The target was a DUF134 domain-containing protein from a Euryarchaeota archaeon.

Target sequence: MENMLNRRKGRPPTAKRVTYNYLPREFYVEGAVESVVLDVFELEALRLVDCEGLSLQGAAERMGTSRSTVWRLLRRGRRKLADAVVHGKRIVLKGR

Starting minibinder sequence: SKEERREELLRRIREVKRKMMKVLEEMIEEADERLMRGEAVRMSFLPGGYIFKGKRDYAEEIAKLQEELRKLQRELREVES

Computed backbone of the complex, before any changes:
């Protein structure tokens, strides 16, 4: 009974409930000449886990993906935010 | 000299930024460890970066480094004016 459609590993789906239009597309830092591009799926993982406090499993269910995918998105997103804060880079949101 | 002072300030700024990256990397690793154990991890976005209450007061460590960075950047601007 199990098939690839039920697992969807390796491809994070777009969460239908996420509204990216209300977030700034760019976070300005005066004097910045570099940008870090934050993927909208990285942002969603950050929102669900770091802001809302969901477990990896809870976030995975909300995003329609696996715990391992959420974990990878979190690690990438967290490192991008750290880089932007420390080095004064703009944060640019990239989505579909 | 003015150039020697400028080079010293730039060197110190780079060092403070390196320390900040290290603190944030250690915070991220602790958060990752907690998530792997099944714990919920909450962070708040505040001016000045990530907030995560872990085994260390990362927010306090970052705040101290940010204050040092602001001081050095002010001094650099004065030298360059």
């Amino acid at each position: 009974m199990e098939n690839m459609l039920n697992r969807r590993k390796g491809r994070p789906p777009t969460a239908k409930r996420v509204t990216y239009n209300y977030l700034p597309r760019e976070f300005y830092v005066e004097g910045a000449v570099e940008s870090v591009v934050l993927d909208v799926f990285e942002l969603e993982a950050l929102r669900l886990v770091d802001c809302e406090g969901l477990s990896l499993q809870g976030a995975a269910e909300r995003m329609g993906t696996s715990r391992s995918t959420v974990w990878r998105l979190l690690r990438r997103g967290r490192r991008k935010l750290a880089d932007a804060v420390v080095h004064g880079k703009r944060i640019v949101l990239k989505g579909r | 000299s003015k150039e020697e002072r400028r080079e010293e300030l730039l060197r110190r700024i780079r060092e403070v930024k390196r320390k900040m990256m290290k603190v944030l990397e250690e915070m991220i690793e602790e958060a990752d460890e907690r998530l792997m154990r099944g714990e919920a991890v909450r962070m708040s976005f505040l001016p000045g970066g990530y907030i995560f209450k872990g085994k260390r007061d990362y927010a306090e460590e970052i705040a101290k480094l940010q204050e040092e960075l602001r001081k050095l950047q002010r001094e650099l601007r004065e030298v360059e004016s």

All structures here were predicted, and each binding outcome was computed from the modelled interface rather than measured.

In round 1, changing the binder's Gly49 to Phe did not alter its predicted affinity. This loop glycine had no consistent contact with the target, whereas the phenylalanine lay against the target's Val85. The pairing of nonpolar groups was reasonable but brought no evident gain, so the starting design remained the template, the running best on which each round was built.

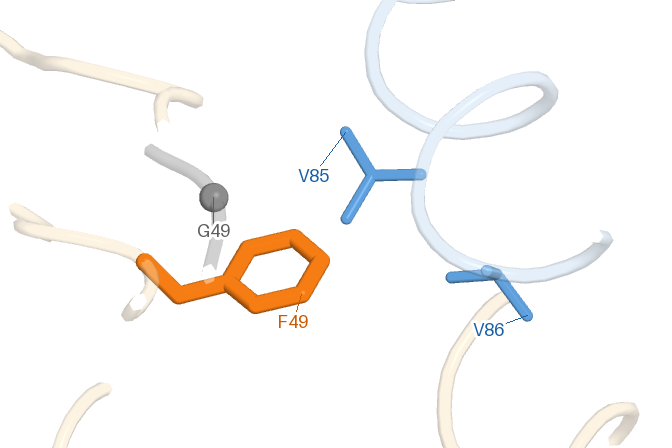
Binder Gly49 to Phe near target Val85 and Val86, with the old side chain gray, the new one orange and target residues blue. Here and below, any dashes link polar atoms that lie close in one sampled model; the text follows the consensus of the predictions, so the two can differ.

Round 2 combined Ala31 to Asp, in the binder's first helix, with Tyr50 to Asp, in its loop, and the pair was neutral for predicted binding. Ala31 had only grazed the target's Arg78, and Asp31 formed a salt bridge with it. Meanwhile, the binder's position 50 lost its contact with the target's Leu81. Elsewhere, binder Met36 and Val41 gained backbone hydrogen bonds to target Arg67 and Arg78, respectively, while binder Leu35 left target Val49. Gains and losses may have cancelled, and neither edit was kept.

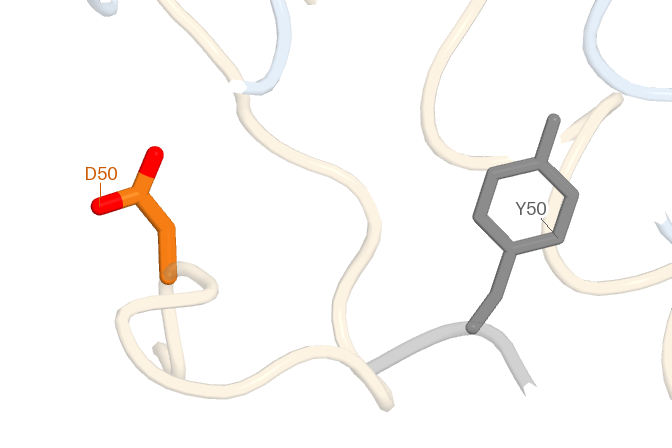
Binder Tyr50 to Asp, with the old binder laid onto the new pose and no target residue close enough to draw.

Round 3 changed Leu35 to Lys, and predicted affinity fell below the template's. From the first helix, Leu35 had rested on the target's Val49 and Leu56. The variant could not be placed reliably, so its contacts were unknown, but a charged side chain was probably a poor partner for that nonpolar patch. Leucine stayed.

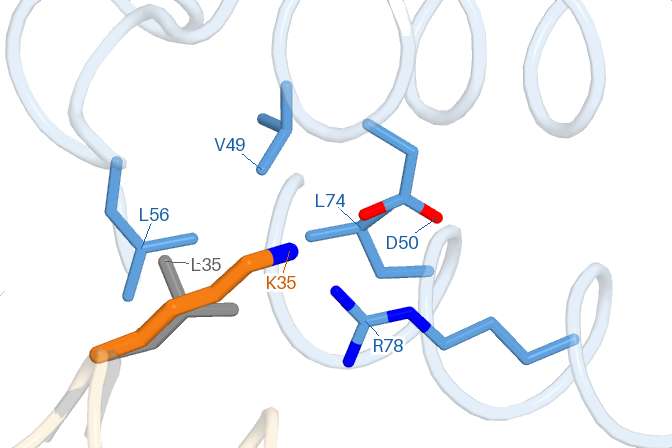
Binder Leu35 to Lys, laid onto the earlier pose, with target Val49, Asp50, Leu56, Leu74 and Arg78.

In round 4, changing Leu24 to Pro and Val41 to Leu decreased the binder's predicted affinity. Leu24 had met the target's Ala82, while Val41, in the loop, had brushed the target's Val49, Asp50, Gly53 and Arg78. No dependable binding arrangement emerged. Proline lacks the backbone NH that a helix needs and may have distorted the first helix, although the edits could not be judged separately. Both were dropped.

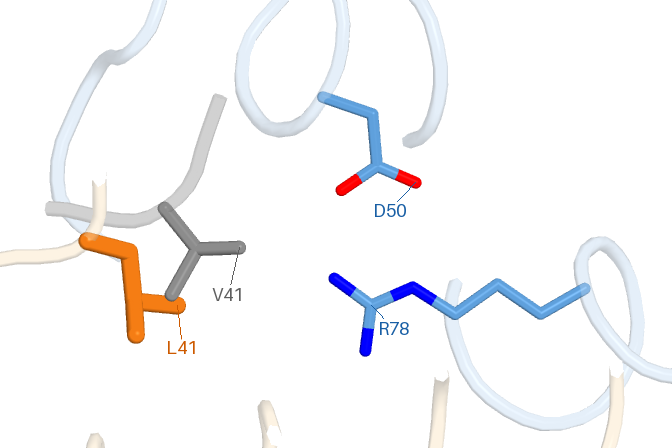
Binder Val41 to Leu, laid onto the earlier pose, with target Asp50 and Arg78.

Round 5 paired Met21 to His with Asp32 to Trp, which was detrimental to modelled binding. Both sites were in the first helix. Met21 had lain against the target's Ala82, Asp83, Val86 and His87, and Asp32 had made a hydrogen bond to its Trp71 and a salt bridge with its Arg75. The variant's position on the target was uncertain. Losing either the flexible nonpolar chain or the negative charge could have been responsible, and the template was unchanged.

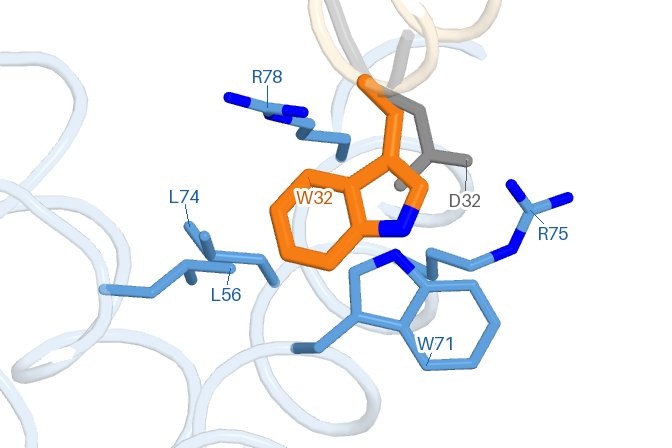
Binder Asp32 to Trp, laid onto the earlier pose, with target Leu56, Trp71, Leu74, Arg75 and Arg78.

The round 6 variant carried Met43 to Gln and Tyr50 to Asp; its predicted affinity was lower than the template's. Met43, in the binder's loop, had shared a backbone-to-backbone hydrogen bond with the target's Asp50 and nestled against that residue and Arg78. Tyr50 had covered the target's Leu81. The new complex was too uncertain to interpret. Since Tyr50 to Asp had been tolerated in round 2, albeit with a different companion, suspicion fell on the glutamine. Neither edit was retained.

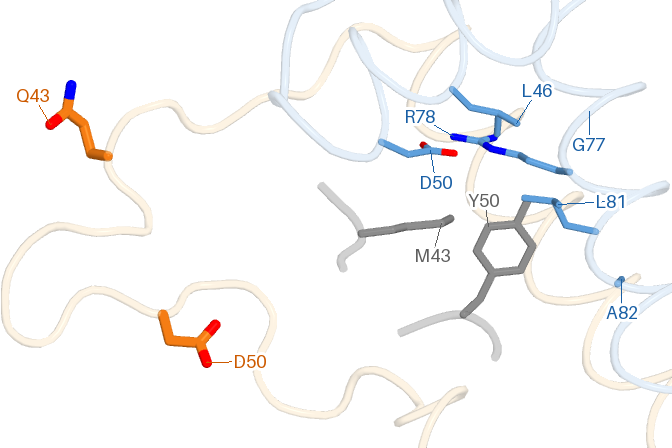
Binder Met43 to Gln and Tyr50 to Asp, laid onto the earlier pose, with target Leu46, Asp50, Gly77, Arg78, Leu81 and Ala82.

In round 7, changing Arg12 to Gln and Phe45 to Ile increased the binder's predicted affinity. Position 12, in the first helix, had no regular target contact with either residue. In the loop, Phe45 had touched the target's Leu81, whereas Ile45 also reached Arg78 and Ala82. The smaller, branched side chain may have fitted this helical surface more closely than the flat ring, though its effect was not isolated. Both edits entered the template.

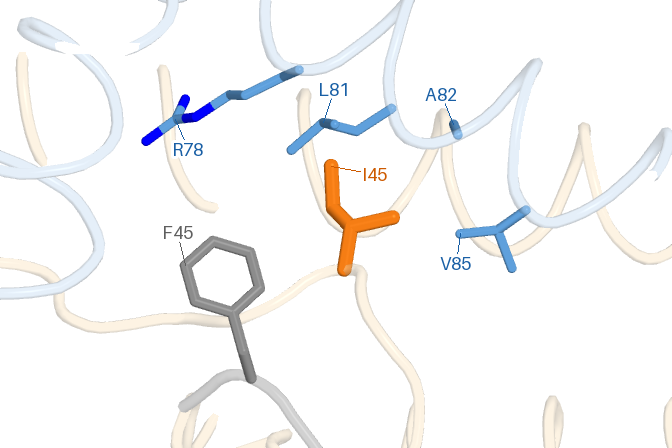
Binder Phe45 to Ile, with the old binder laid onto the new pose, beside target Arg78, Leu81, Ala82 and Val85.

Round 8 changed Ala40 to Arg, which was strongly beneficial for predicted binding. This loop alanine had skimmed the target's Gly53, and the arginine extended to Leu54 and Ser55 as well, still only lightly. These contacts did not explain so large a gain. Arg40 was carried forward.

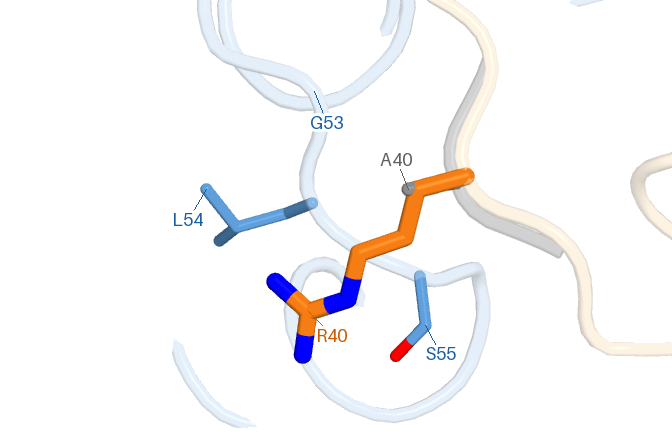
Binder Ala40 to Arg beside target Gly53, Leu54 and Ser55.

The round 9 variant carried Leu35 to Glu; its predicted affinity was far below the template's. The contacts with the target's Val49 and Leu56 gave way to a salt bridge with its Arg78 and a backbone hydrogen bond to its Arg67. The binder's Met43 also stopped resting on the target's Asp50, and their backbone-to-backbone bond was replaced by a different hydrogen bond. With both charges now having fared poorly at position 35, nonpolar coverage appeared to matter more there than an added salt bridge. The edit was discarded.

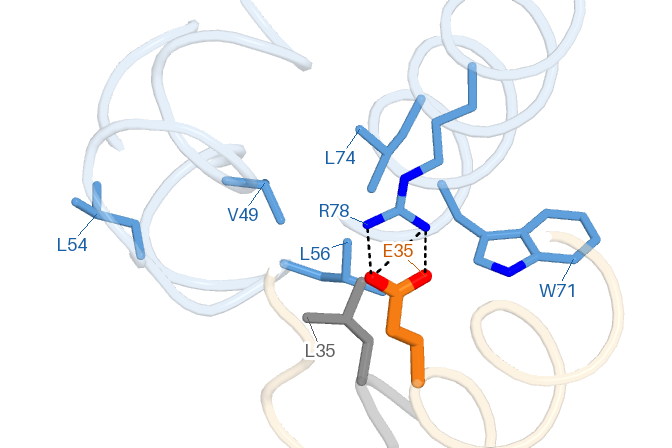
Binder Leu35 to Glu among target Val49, Leu54, Leu56, Trp71, Leu74 and Arg78.

In round 10, changing Glu25 to Lys and Met43 to Gln sharply decreased the binder's predicted affinity. Glu25, in the first helix, had leaned on the target's Arg79 and formed a salt bridge with it, while Met43 had sat against the target's Asp50 and Arg78. The variant found no trustworthy placement. Lysine would have faced a like charge, and glutamine again made position 43 polar, so either could have contributed. Both were set aside.

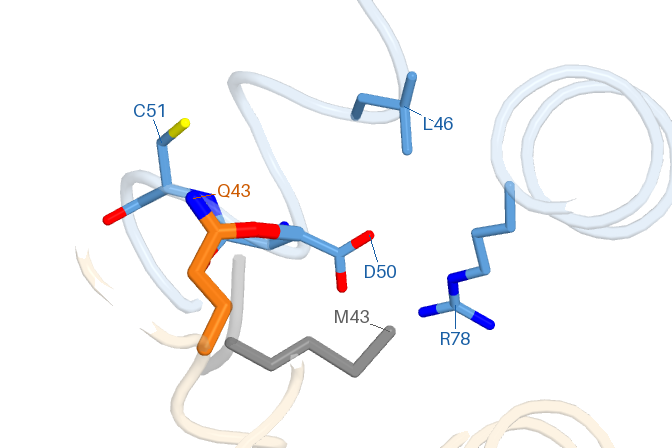
Binder Met43 to Gln with target Leu46, Asp50, Cys51 and Arg78.

Round 11 changed Pro47 to Ile, which was neutral as far as modelled binding went. The loop proline had touched the target's Val85, but the isoleucine made no lasting contact. Elsewhere, the binder's Ile28 picked up the target's Arg79. The proline's contact therefore seemed dispensable, or was offset by that shift. The template kept Pro47.

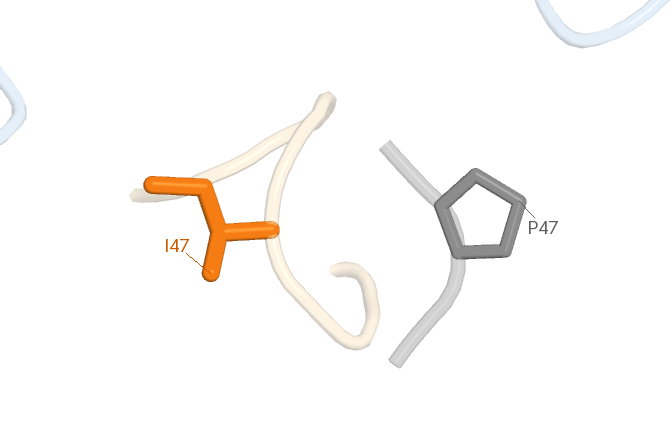
Binder Pro47 to Ile, with the old binder laid onto the new pose and no target residue near enough to draw.

The round 12 variant carried Leu24 to Phe; its predicted affinity rose above the template's. Leucine had reached the target's Ala82, and phenylalanine kept that contact while spreading onto Val85 and Val86. The larger ring probably buried more of this nonpolar face of the target helix. Phe24 joined the template.

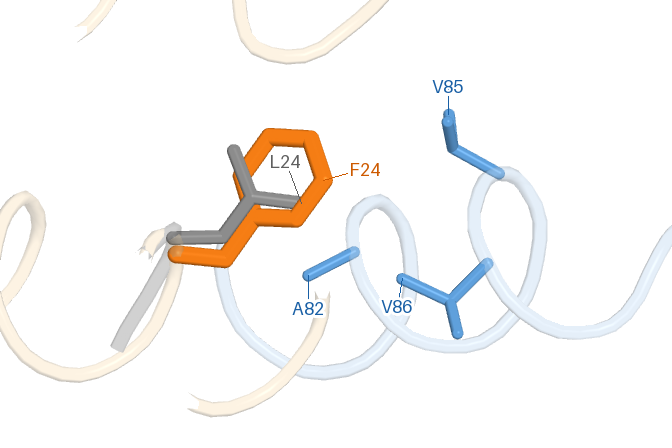
Binder Leu24 to Phe against target Ala82, Val85 and Val86.

In round 13, changing Ala31 to Trp and Met43 to His greatly decreased the binder's predicted affinity. Ala31 had sat at the fringe of the target's Arg78, which Met43 contacted along with the target's Asp50. The modelling did not settle on a credible complex. A bulky tryptophan may have crowded the arginine, or the rigid, polar histidine may have been a poor substitute for methionine. Neither edit was adopted.

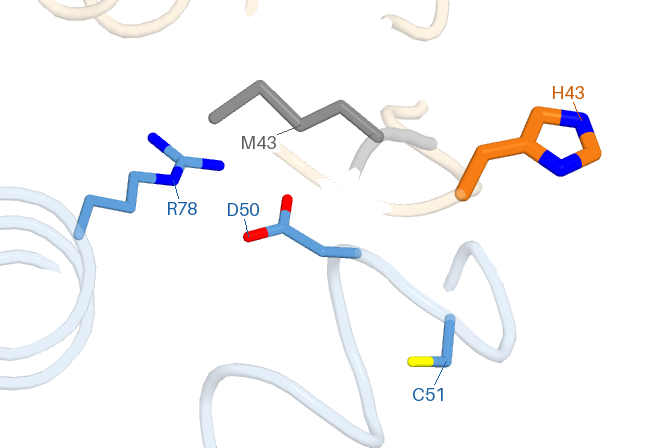
Binder Met43 to His with target Asp50, Cys51 and Arg78.

Round 14 changed Met43 to Lys on its own, which was highly detrimental to predicted binding. No reliable arrangement replaced the one in which methionine lay against the target's Asp50 and Arg78. Lysine could in principle have paired with the aspartate, but would also have brought positive charge close to the arginine. This result isolated position 43 and, alongside the glutamine and histidine variants, suggested that the site needed a nonpolar side chain. Methionine stayed.

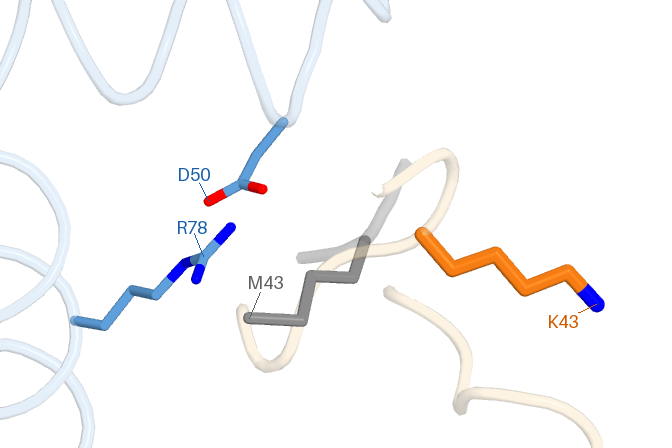
Binder Met43 to Lys with target Asp50 and Arg78.

The round 15 variant carried Phe24 to Tyr; its predicted affinity roughly matched the template's. Tyrosine held on to the target's Ala82 and Val86 but lost Val85, which the binder's Pro47 now touched. Binder Met21 also gained target His87, and binder Asp32 formed a salt bridge with target Arg78. Either aromatic ring seemed to suit the site, with no net benefit from the hydroxyl, so Phe24 remained.

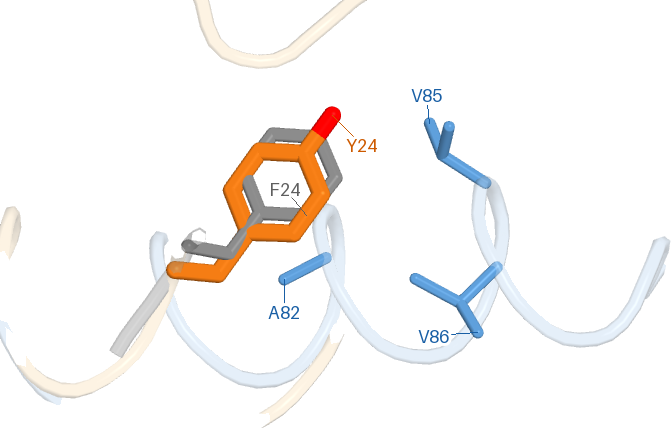
Binder Phe24 to Tyr against target Ala82, Val85 and Val86.

In round 16, changing Leu46 to Gln markedly decreased the binder's predicted affinity. This loop leucine had covered the target's Leu81, whereas the glutamine had no stable target contact. Its binder neighbor Ile45 also lost the target's Arg78 and Leu81, and binder Arg42 left target Glu52. New contacts from the binder's Met21, Asp32 and Tyr50 did not compensate. Leu46 probably helped seat the surrounding loop on the target, and it was retained.

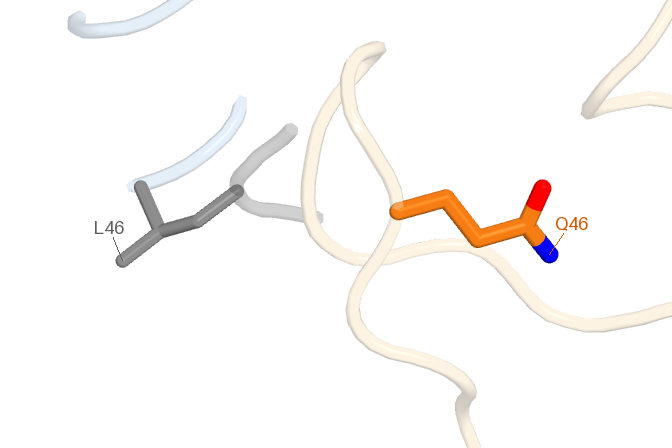
Binder Leu46 to Gln, with the old binder laid onto the new pose and no target residue close enough to draw.

The best design overall was the round 12 template, carrying Arg12 to Gln, Leu24 to Phe, Ala40 to Arg and Phe45 to Ile. Its interface was modelled with confidence, and it was predicted to bind far better than the start.

Final sequence: SKEERREELLRQIREVKRKMMKVFEEMIEEADERLMRGERVRMSILPGGYIFKGKRDYAEEIAKLQEELRKLQRELREVES

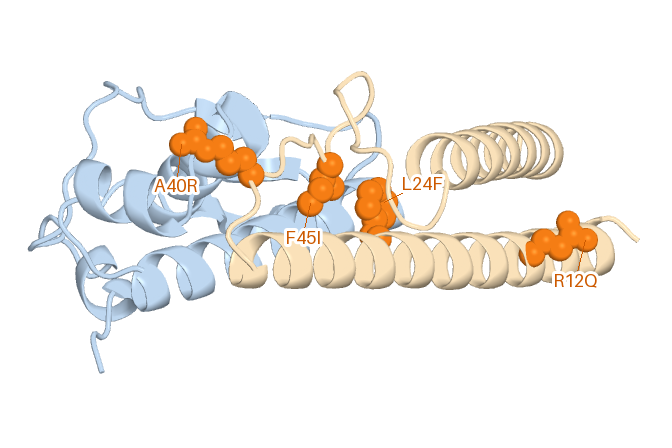
The whole final complex, with the target pale blue, the binder pale orange and side chains that differ from the start as orange spheres.

The predictions favored nonpolar coverage of the target from both the binder's first helix and its loop. On the helix, Met20, Met21 and an aromatic ring at position 24 met the target's patch of Ala82, Val85 and Val86, and Leu35 covered its Val49 and Leu56. In the loop, Met43 lay against the target's Asp50 and Arg78, with a backbone bond to Asp50, while Ile45 and Leu46 covered its Leu81. The binder's acidic Glu25 and Asp32 complemented the target's Arg79 and Arg75, though neither was tested alone. Arginine at binder position 40 was strongly favored over alanine, for reasons that remained unclear.

The predictions argued most clearly against charge at binder position 35 and against polar or charged replacements for Met43 and Leu46. Proline in the first helix was also suspect, while positions 47 and 49 tolerated the changes tried. Above all, they favored keeping the nonpolar anchors, even where a replacement offered a new salt bridge.